Designing a minibinder against a Kyanoviridae antenna protein

The target was an antenna protein from Kyanoviridae, or possibly one domain of it: MDATNGCEEFIRVIEGTYTNKKQAQSDPTGFIWAWIQWINLGDSKLQSRQWYHHDGEVYRERNFIVQKSNDNIILVNHTLEWKPVGCDIQWKVAHDGWKSEGSCTIGDLEVYYTGYLSKGQYRSWDRGFVNGKQVIGNTKSEFIFDRQYKKL

The starting binder had 71 residues: SIAELMAEIIKILNDPRLDKAQLKRAKKLLKKAKKIVAEEDVSDFYKEAVKHSSYRIEAHTEYLDDKEDSQ

Here is the predicted structure of the unmutated complex.
């Protein structure tokens, strides 16, 4: 199978703007209302932007090279200056989209991630540990981001 | 260290019996964590965690203030 064809479908599905508004309104002390935008940069590249609703402040921006490895999609993680970050994201085909699960190490930080992507929803959960104690990802469950459809 | 500060902050914020005294303690720890993030070259994951914890503390403060007013 052509790696470019598989990557193109993944990019088409993930591209868009999402928010966890429903989750944040149901549990405001557990989940802060946030947004994530996935931008198709062309040439099998993506950019993500995440910001909080209340101040519009972007707290994470990343560039990704989208690659196919066997049946998996790999998002190779970079800064906006195209410097490698580590913690590449591996996505496997699932029932109605893709699922991700894996781990990575940055310095003394051990990061465990899970994710889910379908036409209408993007989920993510990044948890970080040092010496067995959680230091990053202080939510009780995954973020659930619902796709926002622009008016035509 | 930033890791020790964040571990304690997360422990406080995830306690279901969280009260205003614990929130005040979390704010104090977060102030130290913000200083480290500003002065040292730490992973972006820590920078994000500090921002996220700041907003969670604000949300918990509002929740506890509203709860007192309704009692």
């Amino acid at each position: 199978m052509d790696a470019t064809n598989g990557c193109e479908e993944f990019i088409r599905v993930i591209e868009g703007t999402y928010t966890n508004k429903k989750q944040a309104q149901s549990d405001p002390t557990g989940f802060i209302w946030a947004w994530i935008q996935w931008i198709n940069l062309g040439d099998s590249k993506l950019q993500s932007r995440q910001w909080y609703h209340h101040d519009g402040e972007v707290y994470r921006e990343r560039n990704f090279i989208v690659q196919k490895s066997n049946d998996n999609i790999i998002l190779v993680n970079h800064t906006l200056e195209w410097k490698p970050v580590g913690c590449d994201i591996q996505w496997k085909v699932a029932h109605d989209g893709w699922k991700s699960e894996g781990s990575c190490t940055i310095g003394d930080l051990e990061v465990y991630y899970t994710g889910y992507l379908s036409k209408g929803q993007y989920r993510s959960w990044d948890r970080g540990f040092v010496n067995g104690k959680q230091v990053i990802g202080n939510t009780k469950s995954e973020f659930i981001f619902d796709r926002q459809y622009k008016k035509l | 260290s930033i890791a020790e500060l964040m571990a304690e902050i997360i422990k406080i914020l995830n306690d279901p019996r969280l009260d205003k005294a614990q929130l005040k303690r979390a704010k104090k720890l977060l102030k130290k964590a913000k200083k480290i993030v500003a002065e040292e070259d730490v992973s972006d994951f820590y920078k994000e965690a500090v921002k996220h914890s700041s907003y969670r503390i604000e949300a918990h403060t509002e929740y506890l203030d509203d709860k007192e007013d309704s009692q």

The site combined target strands and loops. Ile106, Leu109, Val135 and Ile136 offered a hydrophobic surface beside the basic Arg60 and Arg62. Ile32 and Tyr52 formed another patch, near the acidic Asp55 and Glu57 and the Thr29 loop. The binder engaged mainly through helix 3, with helix 1 lying against target residues around Val135.

All structures here, and every gain, loss or tie, were computed rather than measured. Each mutant was built on and compared with the best design so far, the incumbent. Substitutions always refer to the binder.

The first mutant, p.Phe45Glu in helix 3, ranked better. The glutamate kept the phenylalanine's contacts with target Ile106, Leu109 and Ile136 and added a salt bridge to Arg62. An acid plausibly suited this border between hydrophobic and basic surfaces, although other contacts shifted too, including a new hydrogen bond from binder Tyr46 to target Asp108. This became the incumbent.

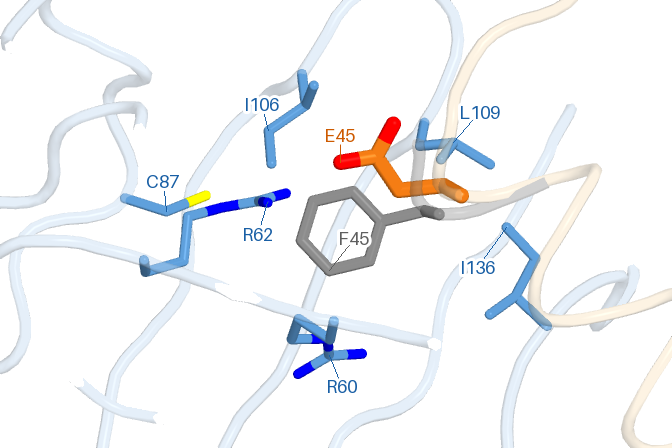
Binder p.Phe45Glu near target Arg62, Ile106 and Leu109, with the old side chain gray, the new one orange and target residues blue. Here and below, any dashes link polar atoms that lie close in one sampled model; the text goes by what most predictions agree on, which may be fewer bonds.

Combining p.Lys51Arg, p.Tyr55His and p.Arg56Glu was predicted to be neutral. Position 51 kept its salt bridge to target Glu57 but lost that to Asp55, while position 55 moved its hydrogen bond from Asp55 to Glu57. Glu56 gave up the target's Thr29 backbone and Ile32. The contacts did not explain why these losses were tolerated.

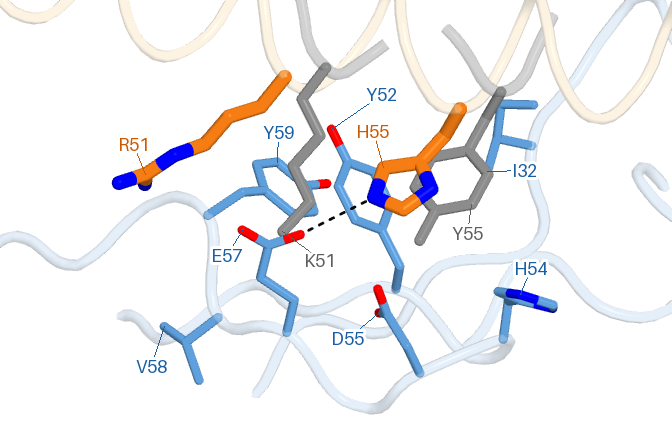
Binder p.Tyr55His and p.Lys51Arg near target Tyr52, Asp55 and Glu57.

The pair p.Tyr46Leu and p.Tyr55Leu also ranked level with the incumbent. Hydrogen bonds to target Asp108 and Asp55 disappeared, but Leu46 lay against Val135 and Ile136, and Leu55 against Ile32 and Tyr52. Nonpolar contact apparently sufficed.

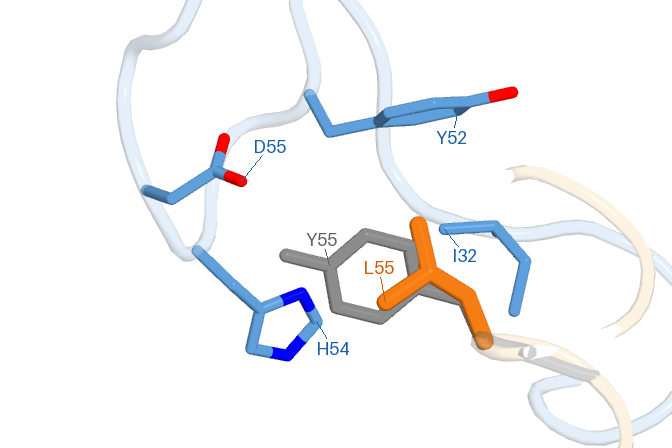
Binder p.Tyr55Leu beside target Ile32, Tyr52, His54 and Asp55.

In helix 1, p.Ile10Val left the ranking essentially unchanged. The shorter side chain kept target Val135 and exchanged Ile136 for Gln134 and Asn138, suggesting some latitude in size.

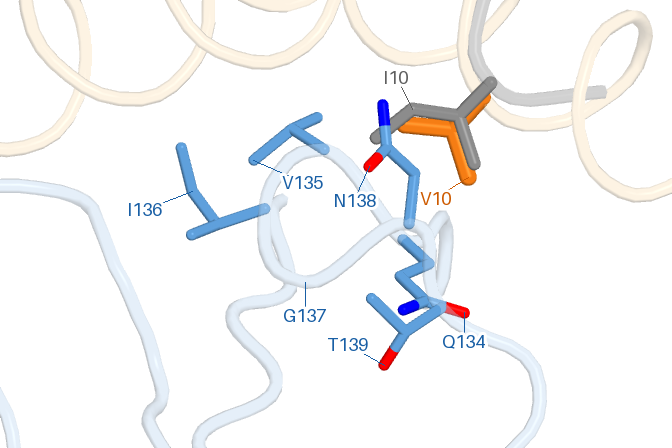
Binder p.Ile10Val beside target Gln134, Val135, Ile136 and Asn138.

A mutant carrying p.Ala7Lys, p.Glu48Phe and p.Ala59Val ranked worse. Phe48 lay against two target arginines, having lost the glutamate's salt bridge to Arg60, while Lys7 put a positive charge beside target Lys133. Either could have outweighed Val59's added contact with target Ile32.

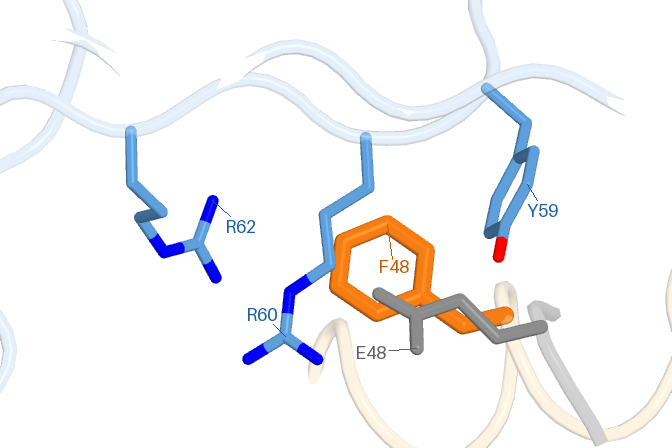
Binder p.Glu48Phe near target Tyr59, Arg60 and Arg62.

Together, p.Ala7Ile, p.His52Trp and p.Ala59Gly were predicted to be strongly deleterious. Ile7 gained target Val135, but Trp52 kept only Ile32, and binder positions 52 and 55 both lost target Tyr52. Gly59 no longer held target Thr29. The indole may have fitted poorly, and glycine tends to destabilize helices, but the effects could not be separated.

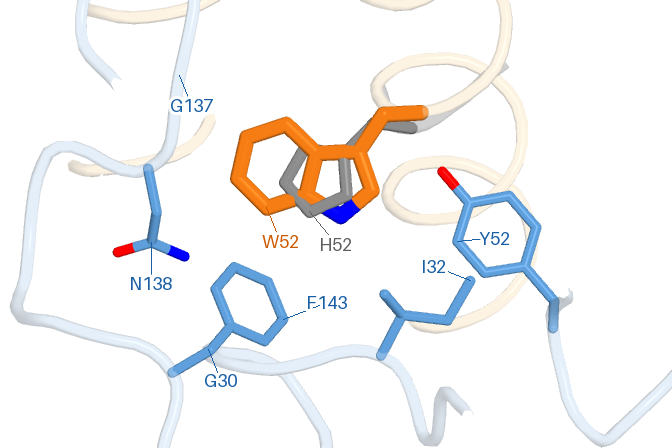
Binder p.His52Trp near target Ile32, Tyr52 and Phe143.

With p.Ala7Leu, p.Glu45Lys and p.Tyr55Phe, the design ranked worse. Lys45 traded the salt bridge with target Arg62 for one with Asp126 and came close to Arg60, so repulsion was a plausible cost. Phe55 kept its packing but lost the hydrogen bond to target Asp55, and Leu7 still touched target Lys133.

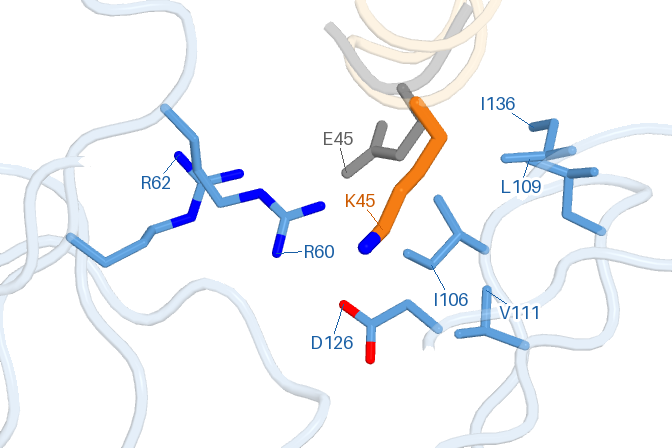
Binder p.Glu45Lys among target Arg60, Arg62 and Asp126.

Pairing p.His52Tyr with p.Tyr55Leu was predicted to be beneficial. The histidine had touched target Ile32 and Tyr52. The new tyrosine kept both, reached Phe143, and hydrogen-bonded to Asn138 and the backbone of Gly30 and Ile32. Leu55 preserved its predecessor's packing without the bond to target Asp55. A ring with a hydroxyl suited this partly polar pocket, making position 52 the likelier contributor, though it was not tested alone. Both substitutions were carried forward.

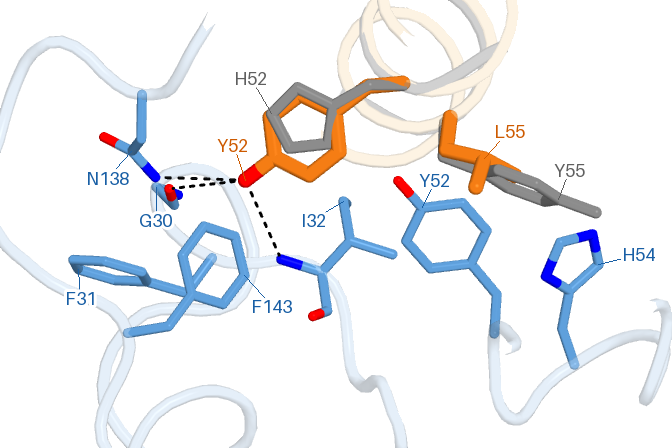
Binder p.His52Tyr and p.Tyr55Leu near target Gly30, Ile32, Tyr52, Asn138 and Phe143.

The mutant with p.Tyr46His and p.Glu48Gln ranked worse. His46 lost the hydrogen bond to target Asp108 and only grazed Val135 and Ile136, while Gln48 reduced the salt bridge with target Arg60 to a hydrogen bond. Poorer packing, lost charge pairing or both could have been responsible.

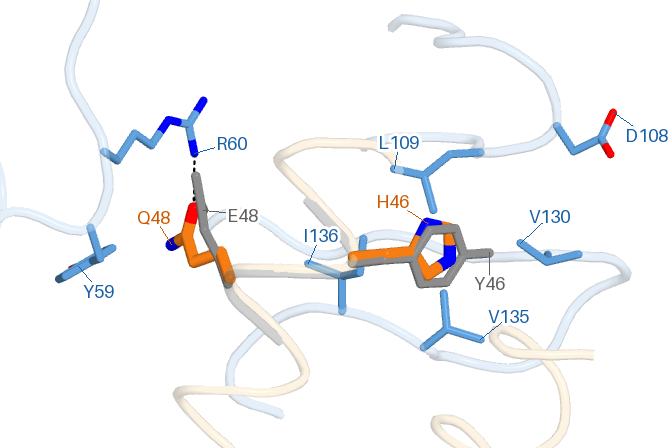
Binder p.Tyr46His and p.Glu48Gln near target Arg60, Asp108 and Ile136.

No clear change in rank followed p.Ala3Trp, p.Asp44Gln and p.Lys51His. Trp3 spread from target Val130 onto Asn131 and Val135. Positions 44 and 51 exchanged their salt bridges for hydrogen bonds, to the target's Tyr59 backbone and Asp55 respectively. Gains and losses may have cancelled, or all been small.

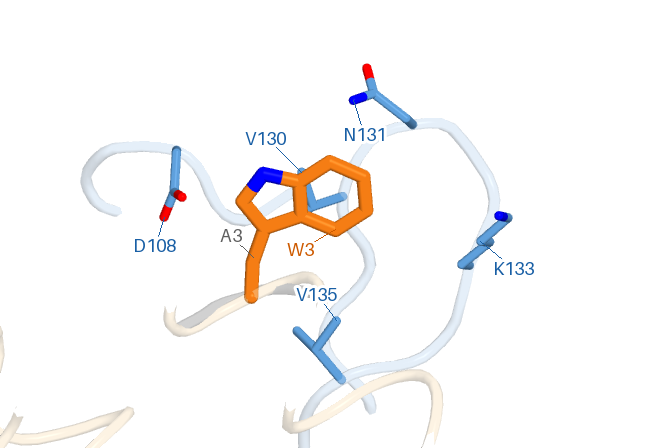
Binder p.Ala3Trp beside target Val130, Asn131 and Val135.

On its own, p.Lys51Met was predicted to be neutral. Methionine kept target Tyr52 and added Tyr59 while giving up salt bridges to Asp55 and Glu57. Those ion pairs therefore looked replaceable, as solvent-exposed ones often are.

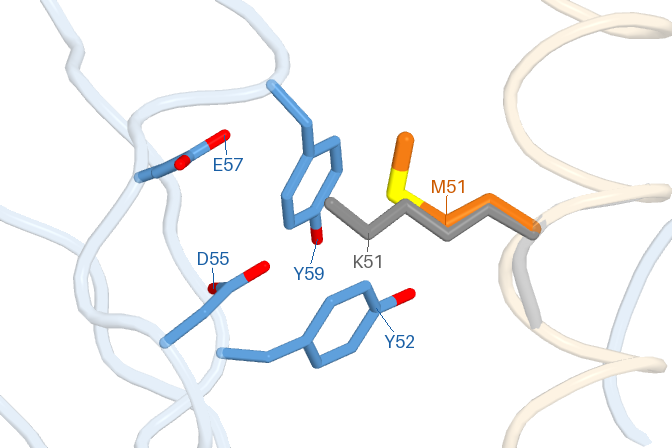
Binder p.Lys51Met near target Tyr52, Asp55, Glu57 and Tyr59.

The combination of p.Ile10Met, p.Tyr46Asn and p.Arg56Glu ranked far worse. The original residues had held three separate parts of the target: the Val135 strand, the Asp108 region and the Thr29 loop. Disturbing all three may have been too much, but the mutant could not be placed reliably on the target, so its contacts offered no explanation.

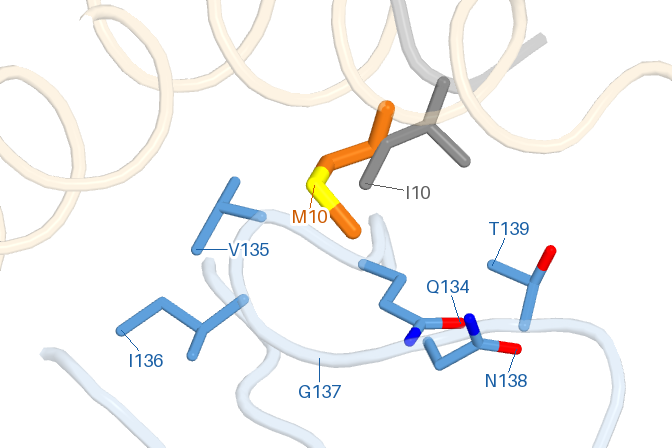
Binder p.Ile10Met with target Gln134, Val135 and Ile136.

The single substitution p.Arg56Tyr was predicted to be deleterious. Tyrosine still hydrogen-bonded to the target's Thr29 backbone, but lay against Thr29 and Gly30 instead of Ile32, and binder Ala59 lost Thr29. A rigid ring may have sat awkwardly on this loop. Losing Ile32 or the positive charge was an incomplete explanation, since Glu56 had lost both in a neutral mutant.

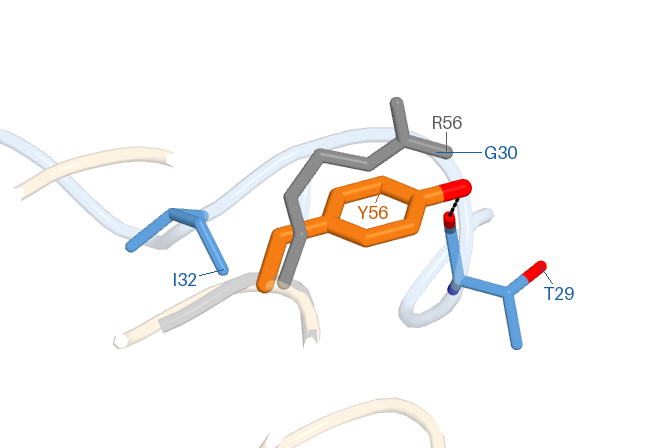
Binder p.Arg56Tyr beside target Thr29, Gly30 and Ile32.

Introducing p.Lys35Gln and p.Tyr63Glu had a neutral predicted effect. Position 35, in helix 2, made no lasting target contact either way, and Glu63 touched target Thr29 as the tyrosine had.

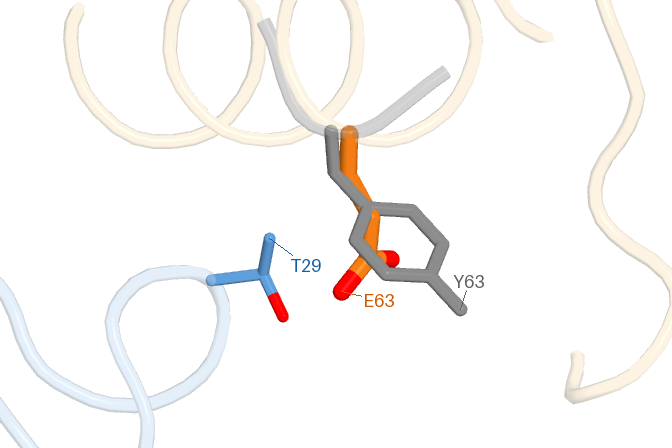
Binder p.Tyr63Glu beside target Thr29.

A mutant combining p.Met6Gln, p.Gln22Met and p.Arg56Lys ranked better. Gln6 kept the methionine's packing against target Val135 and added a hydrogen bond to its backbone. Lys56 retained the arginine's contacts with target Thr29 and Ile32 and also bonded to the Gly30 backbone. Position 22, in helix 2, stayed off the interface. Satisfying more backbone groups may have helped, even as binder Asp44 lost its salt bridge to target Arg62, but no substitution was isolated. All three entered the incumbent.

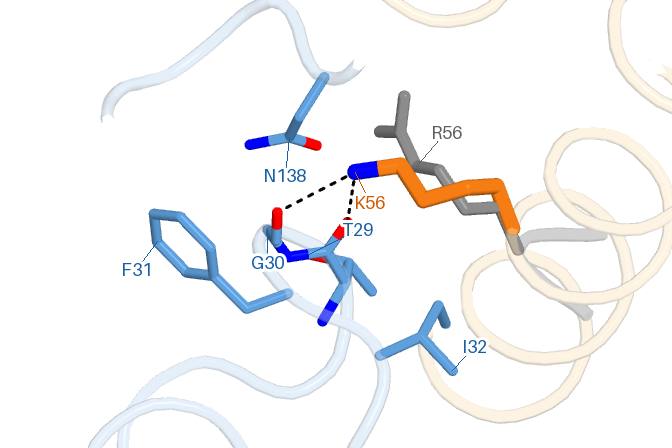
Binder p.Arg56Lys beside target Thr29, Gly30 and Ile32.

The set p.Glu45Gln, p.Lys51Gln and p.Leu55Lys ranked about the same. Gln45 kept its packing without the salt bridge to target Arg62, and Gln51 swapped a bridge to Asp55 for a hydrogen bond to Glu57. Lys55 paired with both target acids while still covering Ile32 and Tyr52, perhaps compensating.

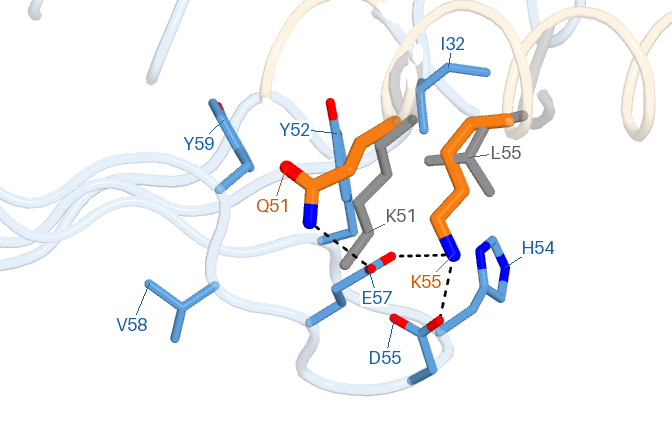
Binder p.Leu55Lys and p.Lys51Gln near target Tyr52, Asp55 and Glu57.

By itself, p.Tyr63Gln was predicted to be neutral. Contact with target Thr29 persisted, again suggesting that this peripheral position needed no ring.

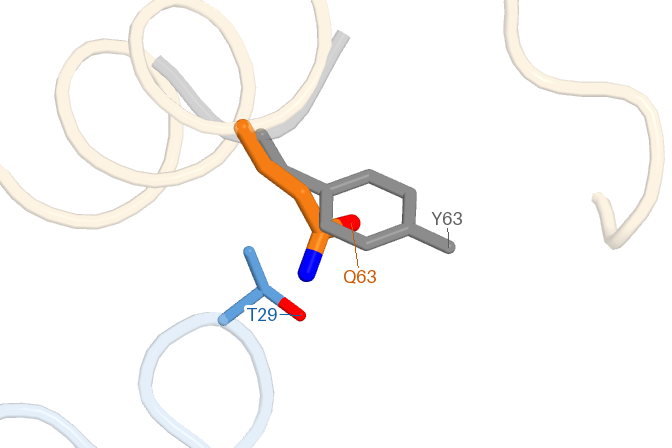
Binder p.Tyr63Gln beside target Thr29.

Adding bulk through p.Ala3Ile, p.Ala7Trp and p.Glu45Trp ranked neither better nor worse. Ile3 stayed on target Val130, and Trp7 extended from Lys133 to Gln134. Trp45 lost the bridge to target Arg62 but added packing against Arg60, Val111 and Ile136, while binder Tyr46 lost target Asp108. The extra surface may merely have offset the lost polar bonds.

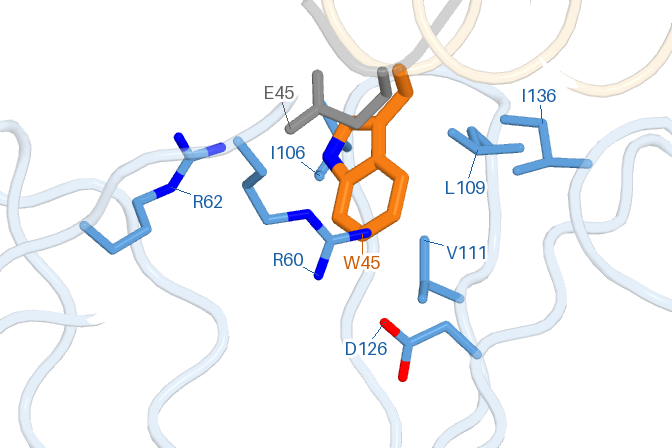
Binder p.Glu45Trp among target Arg60, Ile106, Leu109, Val111 and Ile136.

The best design overall carried p.Met6Gln, p.Gln22Met, p.Phe45Glu, p.His52Tyr, p.Tyr55Leu and p.Arg56Lys. It ranked far better than the start, with a confidently predicted interface: SIAELQAEIIKILNDPRLDKAMLKRAKKLLKKAKKIVAEEDVSDEYKEAVKYSSLKIEAHTEYLDDKEDSQ

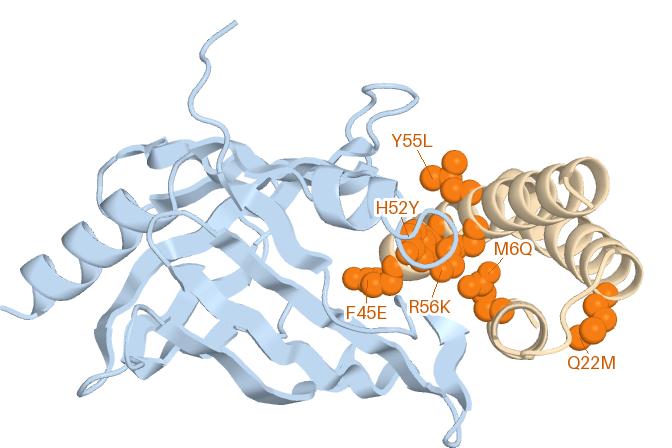
The final complex, with the target pale blue, the binder pale orange and side chains that differ from the start as orange spheres.

Against this target, the predictions favored a helix 3 that combined packing with well-placed polar groups. They favored tyrosine at binder position 52, filling the pocket by target Ile32, Asn138 and Phe143, and a flexible donor such as lysine at 56 for the Thr29 and Gly30 backbone. Glutamates at 45 and 48 suited the target's arginines, although glutamine and tryptophan at 45 were tolerated in combinations. Position 46 did best with tyrosine or leucine, and 55 accepted varied side chains covering target Ile32 and Tyr52. In helix 1, glutamine at 6 and isoleucine or valine at 10 suited target Val135. Positions 3, 51 and 63 looked permissive.

The clearest choice to avoid was tyrosine at 56. On weaker evidence, from combined substitutions, the predictions also disfavored lysine at 45, histidine or asparagine at 46, loss of the acid at 48, tryptophan at 52 and glycine at 59.